Improving a nanobody against RecX, change by change

The starting design is a 112-residue nanobody (VHH) that has no reliable modelled position on its target, the regulatory protein RecX from a Chloroflexota bacterium. Every structure and outcome here is computed, and none rests on a binding measurement.

Target sequence, possibly a single domain: MEHGFLGDQTFAEHYVRRRSRSLGPLAISAELAARGVDRETAERALERLDPHKQLLAAHRLADRLAGNTRYASYRELLHSVGAKLLRRGFPMNVARAVCEGVWRGTGDTPDP

Starting nanobody: EVQLVESGGGLVQAGGSLRLSCVASGIINNLISMAWYRQPPGNERDWVATILGSYKIYADSVKGRFTVSRDNAKNTLYLQMNSLEPEDTATYYCWDAKNKIWGQGTLVTVSS

Predicted starting complex, target first:
């Protein structure tokens, strides 16, 4: 079944806006491909991602994943929480920034 | 608990500069995930800039003109605004993502 009442570009843009609340662009791209959206249409839709909202979405997810866990080091937090952010399709620079924010927000001394 | 107090707003001619401050009052020294927003007259609150750990990101409309920074020793977030234009007229708010609190806002008016 094609997209019915919406063009591929309009569908892709709506899909990106909805899914970006919880996923990074790599995961959304894979989901669009699985739904039959061609690569160029998906790329154009992903260009509309708001980097601030994406950073907030990643930060919200990282807070949930860390929960009440006390990590012995920043490296341990990055390996655990950061890896999960990457699996959700967030880029490495976003995952690193978010993990740094979570680590410093715990009040623990950060690793140099 | 944290209360945020912005200052530094005022009337300035186009092309001018202002530096806004956002001071966290109280005993909590934890300004890791912070942002600036602005609300133009008659419009919704728009995102301006975010600082998270060591990363800084800006709305396209202010890139190259505005700089966000933080002084952790003073519990202060700054927004340096250069090359101001009338379109920058707004009430500017700081936001603390961790505690989910807003400041009261400071008015910036840029005249032609």
């Amino acid at each position: 079944m094609e997209h019915g009442f919406l063009g591929d570009q309009t569908f892709a843009e709506h899909y990106v806006r909805r899914r970006s609340r919880s996923l990074g662009p790599l995961a959304i791209s894979a989901e669009l491909a699985a739904r039959g959206v061609d690569r160029e249409t998906a790329e154009r839709a992903l260009e509309r991602l708001d980097p601030h909202k994406q950073l907030l979405a990643a930060h919200r997810l990282a807070d949930r994943l860390a929960g009440n866990t006390r990590y012995a080091s920043y490296r341990e937090l990055l390996h655990s929480v950061g890896a999960k952010l990457l699996r959700r399709g967030f880029p490495m620079n976003v995952a690193r920034a978010v993990c740094e924010g979570v680590w410093r927000g715990t009040g623990d001394t950060p690793d140099p | 608990e944290v209360q945020l107090v912005e200052s530094g707003g005022g009337l300035v001619q186009a092309g001018g500069s202002l530096r806004l401050s956002c001071v966290a009052s109280g005993i909590i020294n934890n300004l890791i995930s912070m942002a600036w927003y602005r609300q133009p007259p008659g419009n919704e609150r728009d995102w301006v800039a975010t600082i998270l750990g060591s990363y800084k990101i800006y709305a396209d409309s202010v890139k190259g003109r505005f700089t966000v920074s933080r002084d952790n020793a003073k519990n202060t977030l700054y927004l340096q605004m250069n090359s101001l234009e009338p379109e920058d007229t707004a009430t500017y708010y700081c936001w603390d993502a961790k505690n989910k609190i807003w400041g009261q806002g400071t008015l910036v008016t840029v005249s032609s």

Residues are numbered sequentially along each chain, not by an antibody scheme. Each candidate is made from the running best, at first the starting design, and compared with it. Changes are always to the binder.

Candidate 1. Summary for isoleucine 32 to valine in CDR1, with tyrosine 55 to proline in CDR2: a predicted setback. Valine shortens a branched side chain, and proline replaces an aromatic ring while restricting the backbone. The binder's placement is uncertain before and after, so contacts cannot explain the result, and neither change can be singled out.

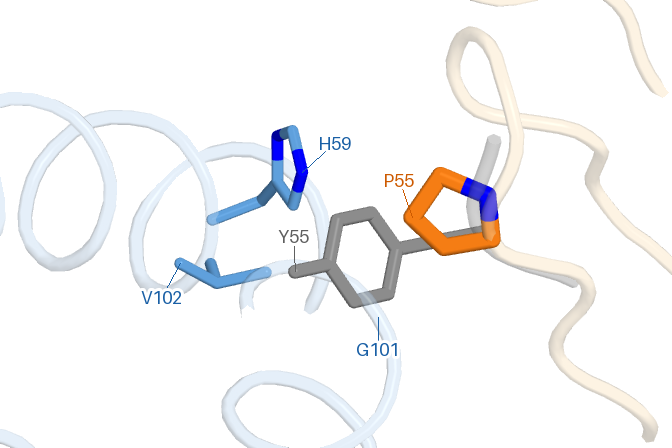
Tyrosine 55 to proline by target His59, Gly101 and Val102, with the old binder laid onto the new pose; in close-ups the old side chain is gray, the new one orange and the target's residues blue. Dashes in these pictures mark polar contacts in a single prediction; the description keeps to bonds found in a majority of the models.

Candidate 2. Carrying tyrosine 55 to phenylalanine, the design is predicted to bind more weakly than the running best. The ring stays and only its hydroxyl goes. With the pose still unsettled, there is no basis for blaming a lost hydrogen bond.

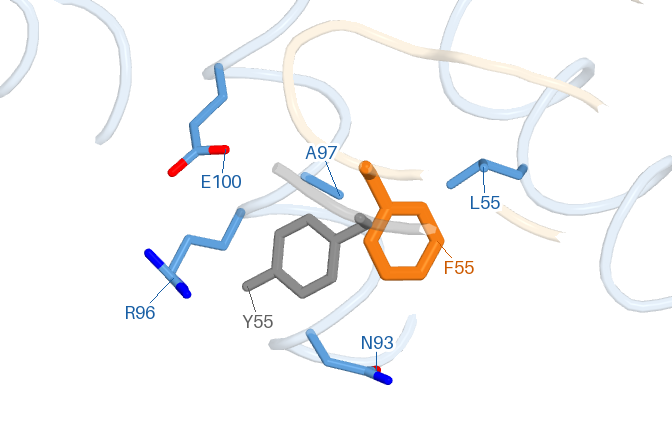
Tyrosine 55 to phenylalanine, with target Leu55, Asn93, Arg96, Ala97 and Glu100.

Candidate 3. The short version for glycine 53 to arginine in CDR2: likely worse binding in the model. A long, positive side chain replaces the most flexible residue, but no dependable pose emerges to show what it meets.

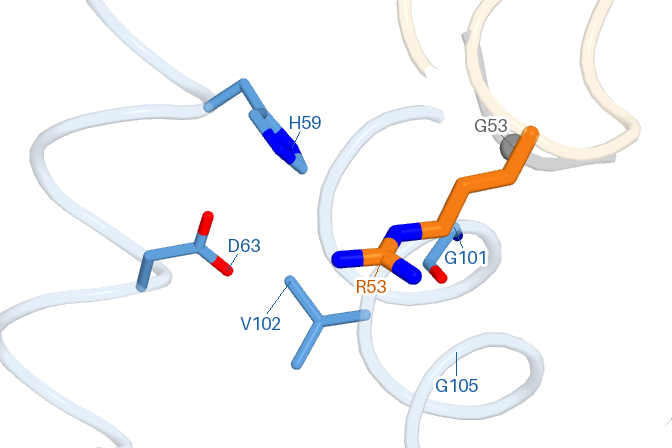
Glycine 53 to arginine by target His59, Asp63 and Gly101, with the old binder laid onto the new pose.

Candidate 4. Summary for asparagine 30 to histidine in CDR1, with isoleucine 57 to serine in CDR2: a computed setback. One change adds a polar ring and the other removes hydrophobic bulk. The binder remains unplaced, leaving the cause open.

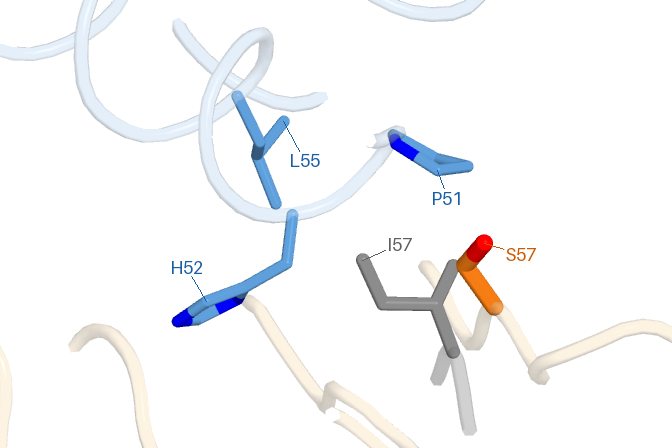
Isoleucine 57 to serine, with target Pro51, His52 and Leu55.

Candidate 5. With tyrosine 55 to lysine, the design is expected to be a weaker binder than the running best. Trading the ring for a flexible, charged chain does not settle the pose, so again no contact accounts for the outcome.

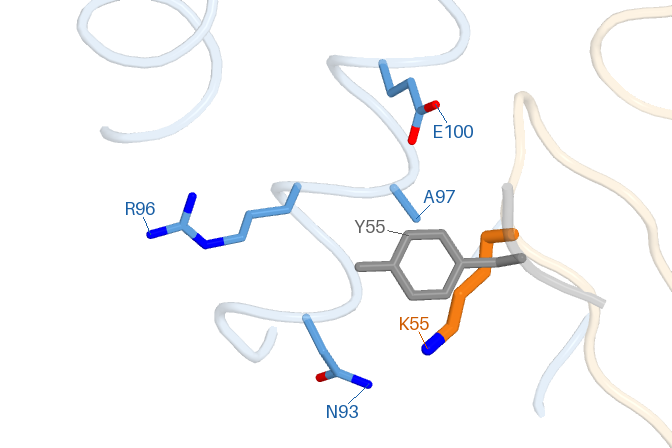
Tyrosine 55 to lysine, with target Asn93, Arg96, Ala97 and Glu100.

Candidate 6. The short version for tyrosine 55 to phenylalanine, with lysine 98 to glutamine in CDR3: worse predicted binding. Removing the positive charge does not rescue the phenylalanine, which already fared poorly alone. The placement is still unreliable, and the starting design remains the running best.

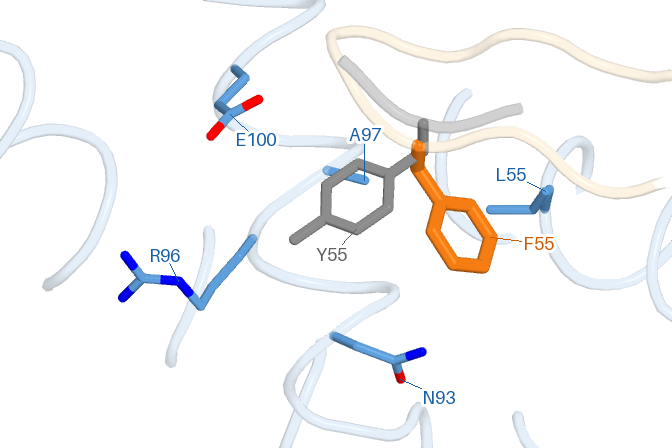
Tyrosine 55 to phenylalanine, with target Leu55, Asn93, Arg96, Ala97 and Glu100.

Candidate 7. Summary for serine 33 to asparagine in CDR1: a large predicted improvement. The binder now has a credible pose, in which Asn33 just grazes target His59. An amide reaches farther than serine's hydroxyl and offers more ways to hydrogen-bond, but so light a touch does not explain so large a gain. This candidate becomes the running best.

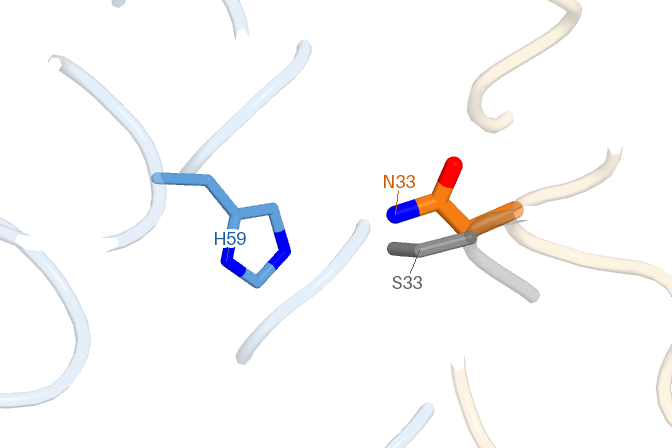
Serine 33 to asparagine, with target His59.

Candidate 8. Carrying asparagine 30 to serine and glycine 53 to alanine, the design is predicted to bind more strongly than the running best. Binder Asn30 only brushes target Arg104 and Gly105, whereas Ser30 forms a hydrogen bond with Arg104. Binder Gly53 scarcely reaches target Glu100, whereas the methyl group of Ala53 rests against it. Either could help, and this candidate cannot separate them. Both are carried forward.

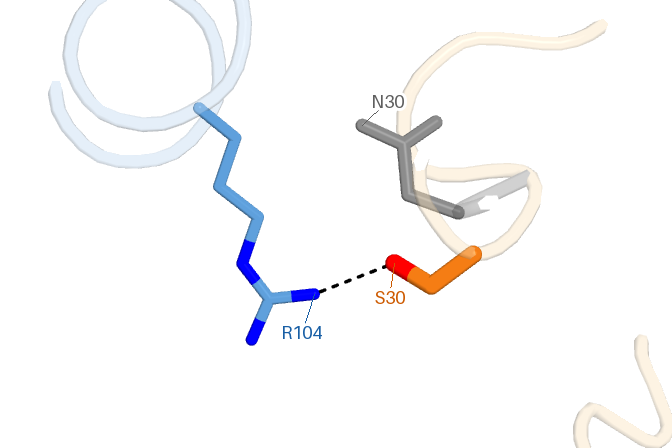
Asparagine 30 to serine by target Arg104, with the old binder laid onto the new pose.

Candidate 9. The short version for isoleucine 32 to histidine: much worse predicted binding. Binder Ile32 lies against target Glu100 and Arg104, charged residues whose carbon stems can support a hydrophobic neighbour. His32 gives up that packing and only skims target Gly105, and binder Tyr55 also loses its contact with target Asn93. A flat, polar ring seems a poor substitute here.

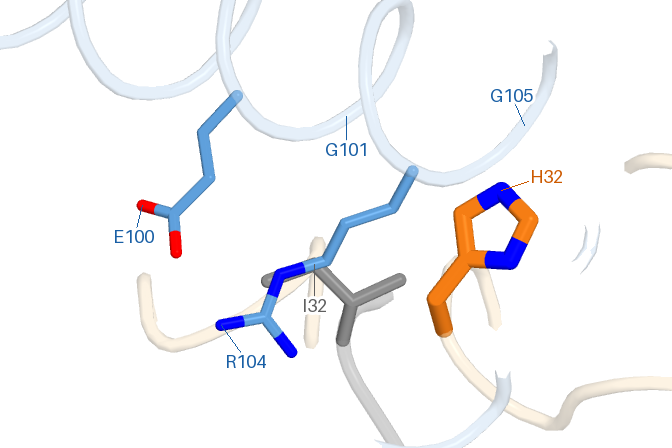
Isoleucine 32 to histidine, with target Glu100, Gly101, Arg104 and Gly105.

Candidate 10. Summary for alanine 53 to histidine: a large computed setback. Binder Ala53 sits against target Glu100, but with histidine in its place the model can no longer position the binder reliably. The likely reading is that there is room for a methyl group and not for a ring.

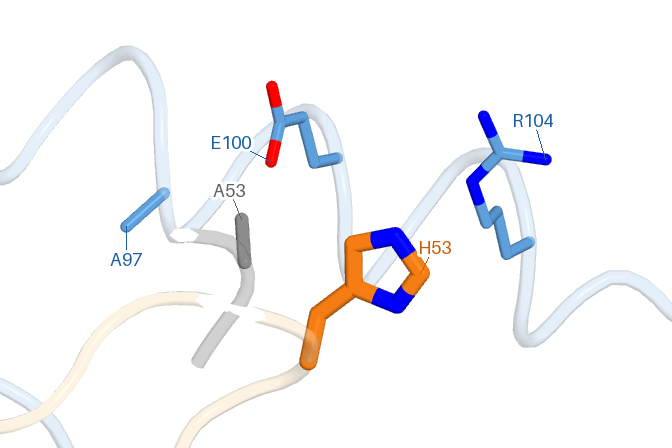
Alanine 53 to histidine, with target Ala97, Glu100 and Arg104.

Candidate 11. With isoleucine 32 to leucine and isoleucine 57 to valine, the design is expected to bind more weakly than the running best. Leu32 keeps target Arg104 but loses Glu100. Binder Ile57 covers target Pro51, His52 and Leu55, while the shorter Val57 reaches only Pro51.

The pose also shifts. Binder Asn33 gains packing and a hydrogen bond with target His59, and binder Tyr37 gains a hydrogen bond to target His52, but binder Tyr55 leaves target Asn93 and Val94. The new polar contacts apparently fail to repay the lost packing, though the cost cannot be assigned to either change alone.

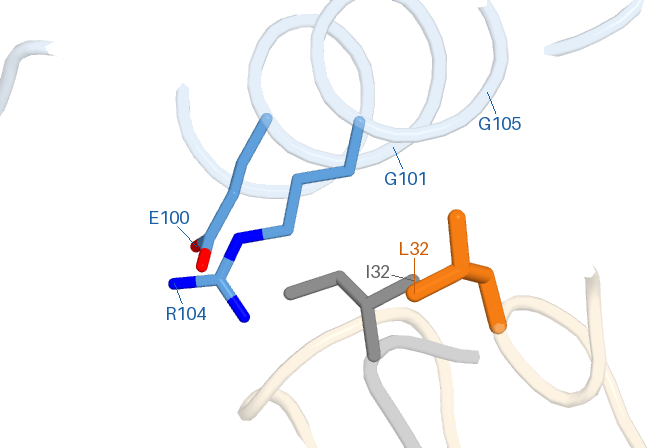
Isoleucine 32 to leucine, with target Glu100, Gly101, Arg104 and Gly105.

Candidate 12. The short version for asparagine 33 to aspartate, with isoleucine 57 to arginine: far worse binding in the model. The light touch of binder Asn33 on target His59 and the packing of binder Ile57 against target Pro51, His52 and Leu55 give way to an uncertain pose. Charges are costly to bury, and that largely nonpolar patch may suit arginine badly, but either change could be responsible.

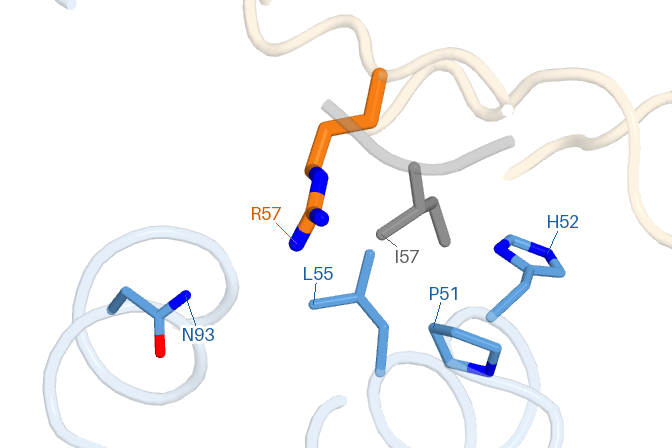
Isoleucine 57 to arginine, with target Pro51, His52, Leu55 and Asn93.

Candidate 13. Summary for tyrosine 55 to leucine: a predicted improvement. Binder Tyr55 lies across target Leu55, Asn93, Val94 and Ala97. The leucine keeps the nonpolar partners and drops the polar Asn93, while Trp47 in the binder's framework gains packing against target Pro51. A compact aliphatic side chain plausibly fits this patch better than an aromatic ring. The earlier changes here are weak comparisons, as they lacked a settled pose. The leucine joins the running best.

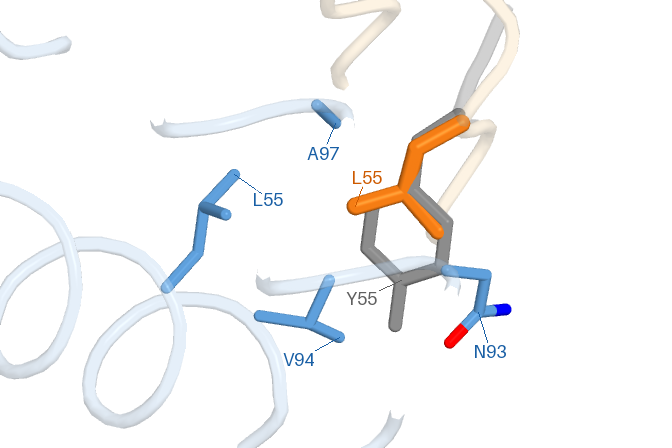
Tyrosine 55 to leucine, with target Leu55, Asn93, Val94 and Ala97.

Candidate 14. Carrying isoleucine 32 to tryptophan, the design is predicted to bind far more weakly than the running best. Binder Ile32 now nestles among target Glu100, Arg104 and Thr106, and the much larger Trp32 retains only Arg104. Histidine, leucine and tryptophan all lose Glu100, which suggests that isoleucine's shape matters more than bulk or hydrophobicity alone.

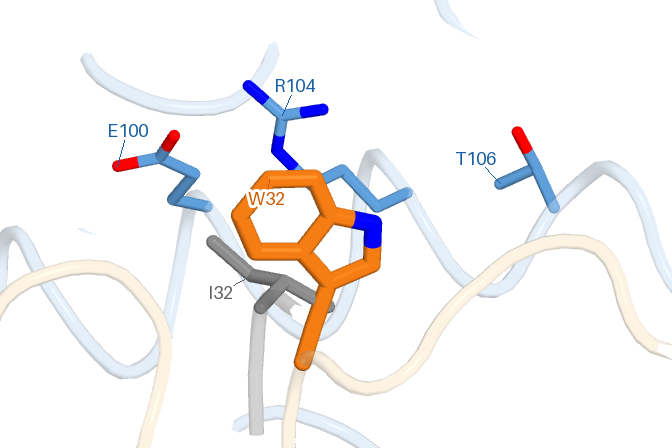
Isoleucine 32 to tryptophan, with target Glu100, Arg104 and Thr106.

Candidate 15. The short version for serine 30 to asparagine: likely no change in computed binding. In the running best, binder Ser30 now makes only glancing contact with target Arg104. The restored asparagine packs more closely against it, to no clear benefit. This suggests that Ala53 supplied most of the gain in candidate 8, although binder position 55 has changed since then. Ser30 stays.

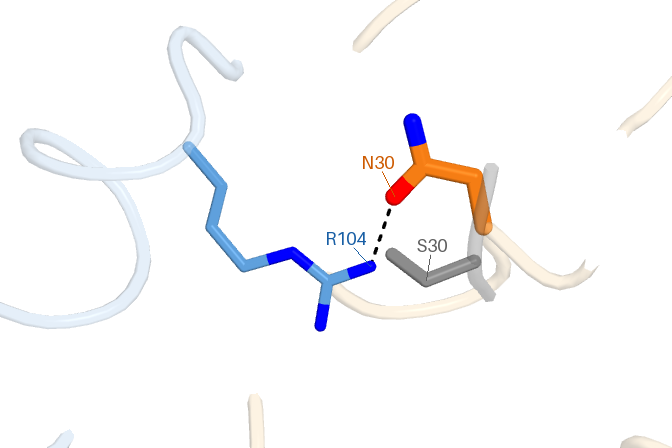
Serine 30 to asparagine, with target Arg104.

Candidate 16. Summary for leucine 52 to isoleucine in CDR2: a large predicted setback. Both side chains lie against target Leu55, Ala97 and Val98. The pose shifts, however, and target His52 gains hydrogen bonds with binder Trp47 and Thr50, along with packing from binder Ile57. These contacts do not explain the loss. One possibility is that isoleucine, which branches closer to the backbone, seats the loop less well.

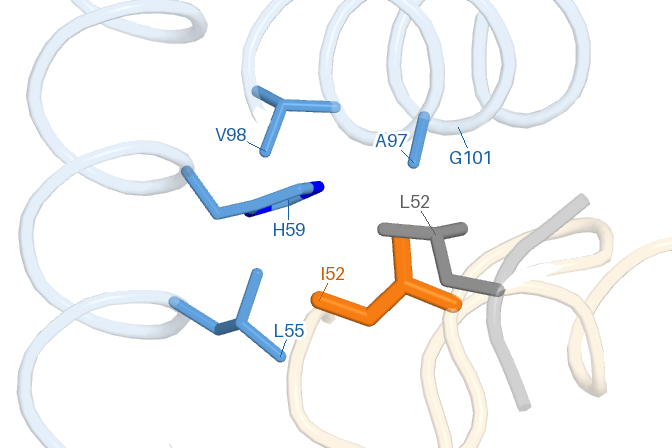
Leucine 52 to isoleucine, with target Leu55, His59, Ala97, Val98 and Gly101.

The best design overall is candidate 13, which has a confidently modelled interface and is predicted to bind far better than the start. It carries asparagine 30 to serine, serine 33 to asparagine, glycine 53 to alanine and tyrosine 55 to leucine.

Final nanobody: EVQLVESGGGLVQAGGSLRLSCVASGIINSLINMAWYRQPPGNERDWVATILASLKIYADSVKGRFTVSRDNAKNTLYLQMNSLEPEDTATYYCWDAKNKIWGQGTLVTVSS

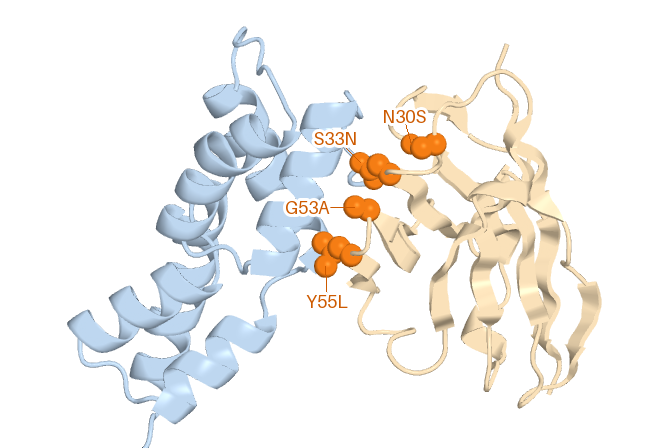
The whole final complex, with the target pale blue, the binder pale orange and the side chains that differ from the start as orange spheres.

On the target's helices, the predictions favor closely fitted aliphatic side chains. Binder Leu52, Leu55 and Ile57, helped by Trp47, cover the patch around target Pro51, Leu55, Val94, Ala97 and Val98. Binder position 53 is best kept small, with alanine against target Ala97 and Glu100. Position 32 favors isoleucine, which spans target Glu100, Arg104 and Thr106, while position 30 accepts serine or asparagine.

Along the target's C-terminal loop, the predictions favor asparagine at binder position 33. In the final model it rests against target Thr106 and hydrogen-bonds to the backbone of Gly107, as does the backbone of binder Ala97. Binder Lys98 also meets target Thr106, and binder Ala35 meets target Thr109. Binder Tyr37, Trp95 and Trp102 gather around target Pro110, with Tyr37 hydrogen-bonding to its backbone, although no candidate tests these aromatic residues.

The predictions argue against rings at binder positions 32 and 53, against isoleucine at 52 and, less certainly, against shortening Ile57 or adding charge at 33 or 57. Above all, they favor preserving the fit of the nonpolar side chains, since both candidates that shift the pose and gain hydrogen bonds are computed to bind worse.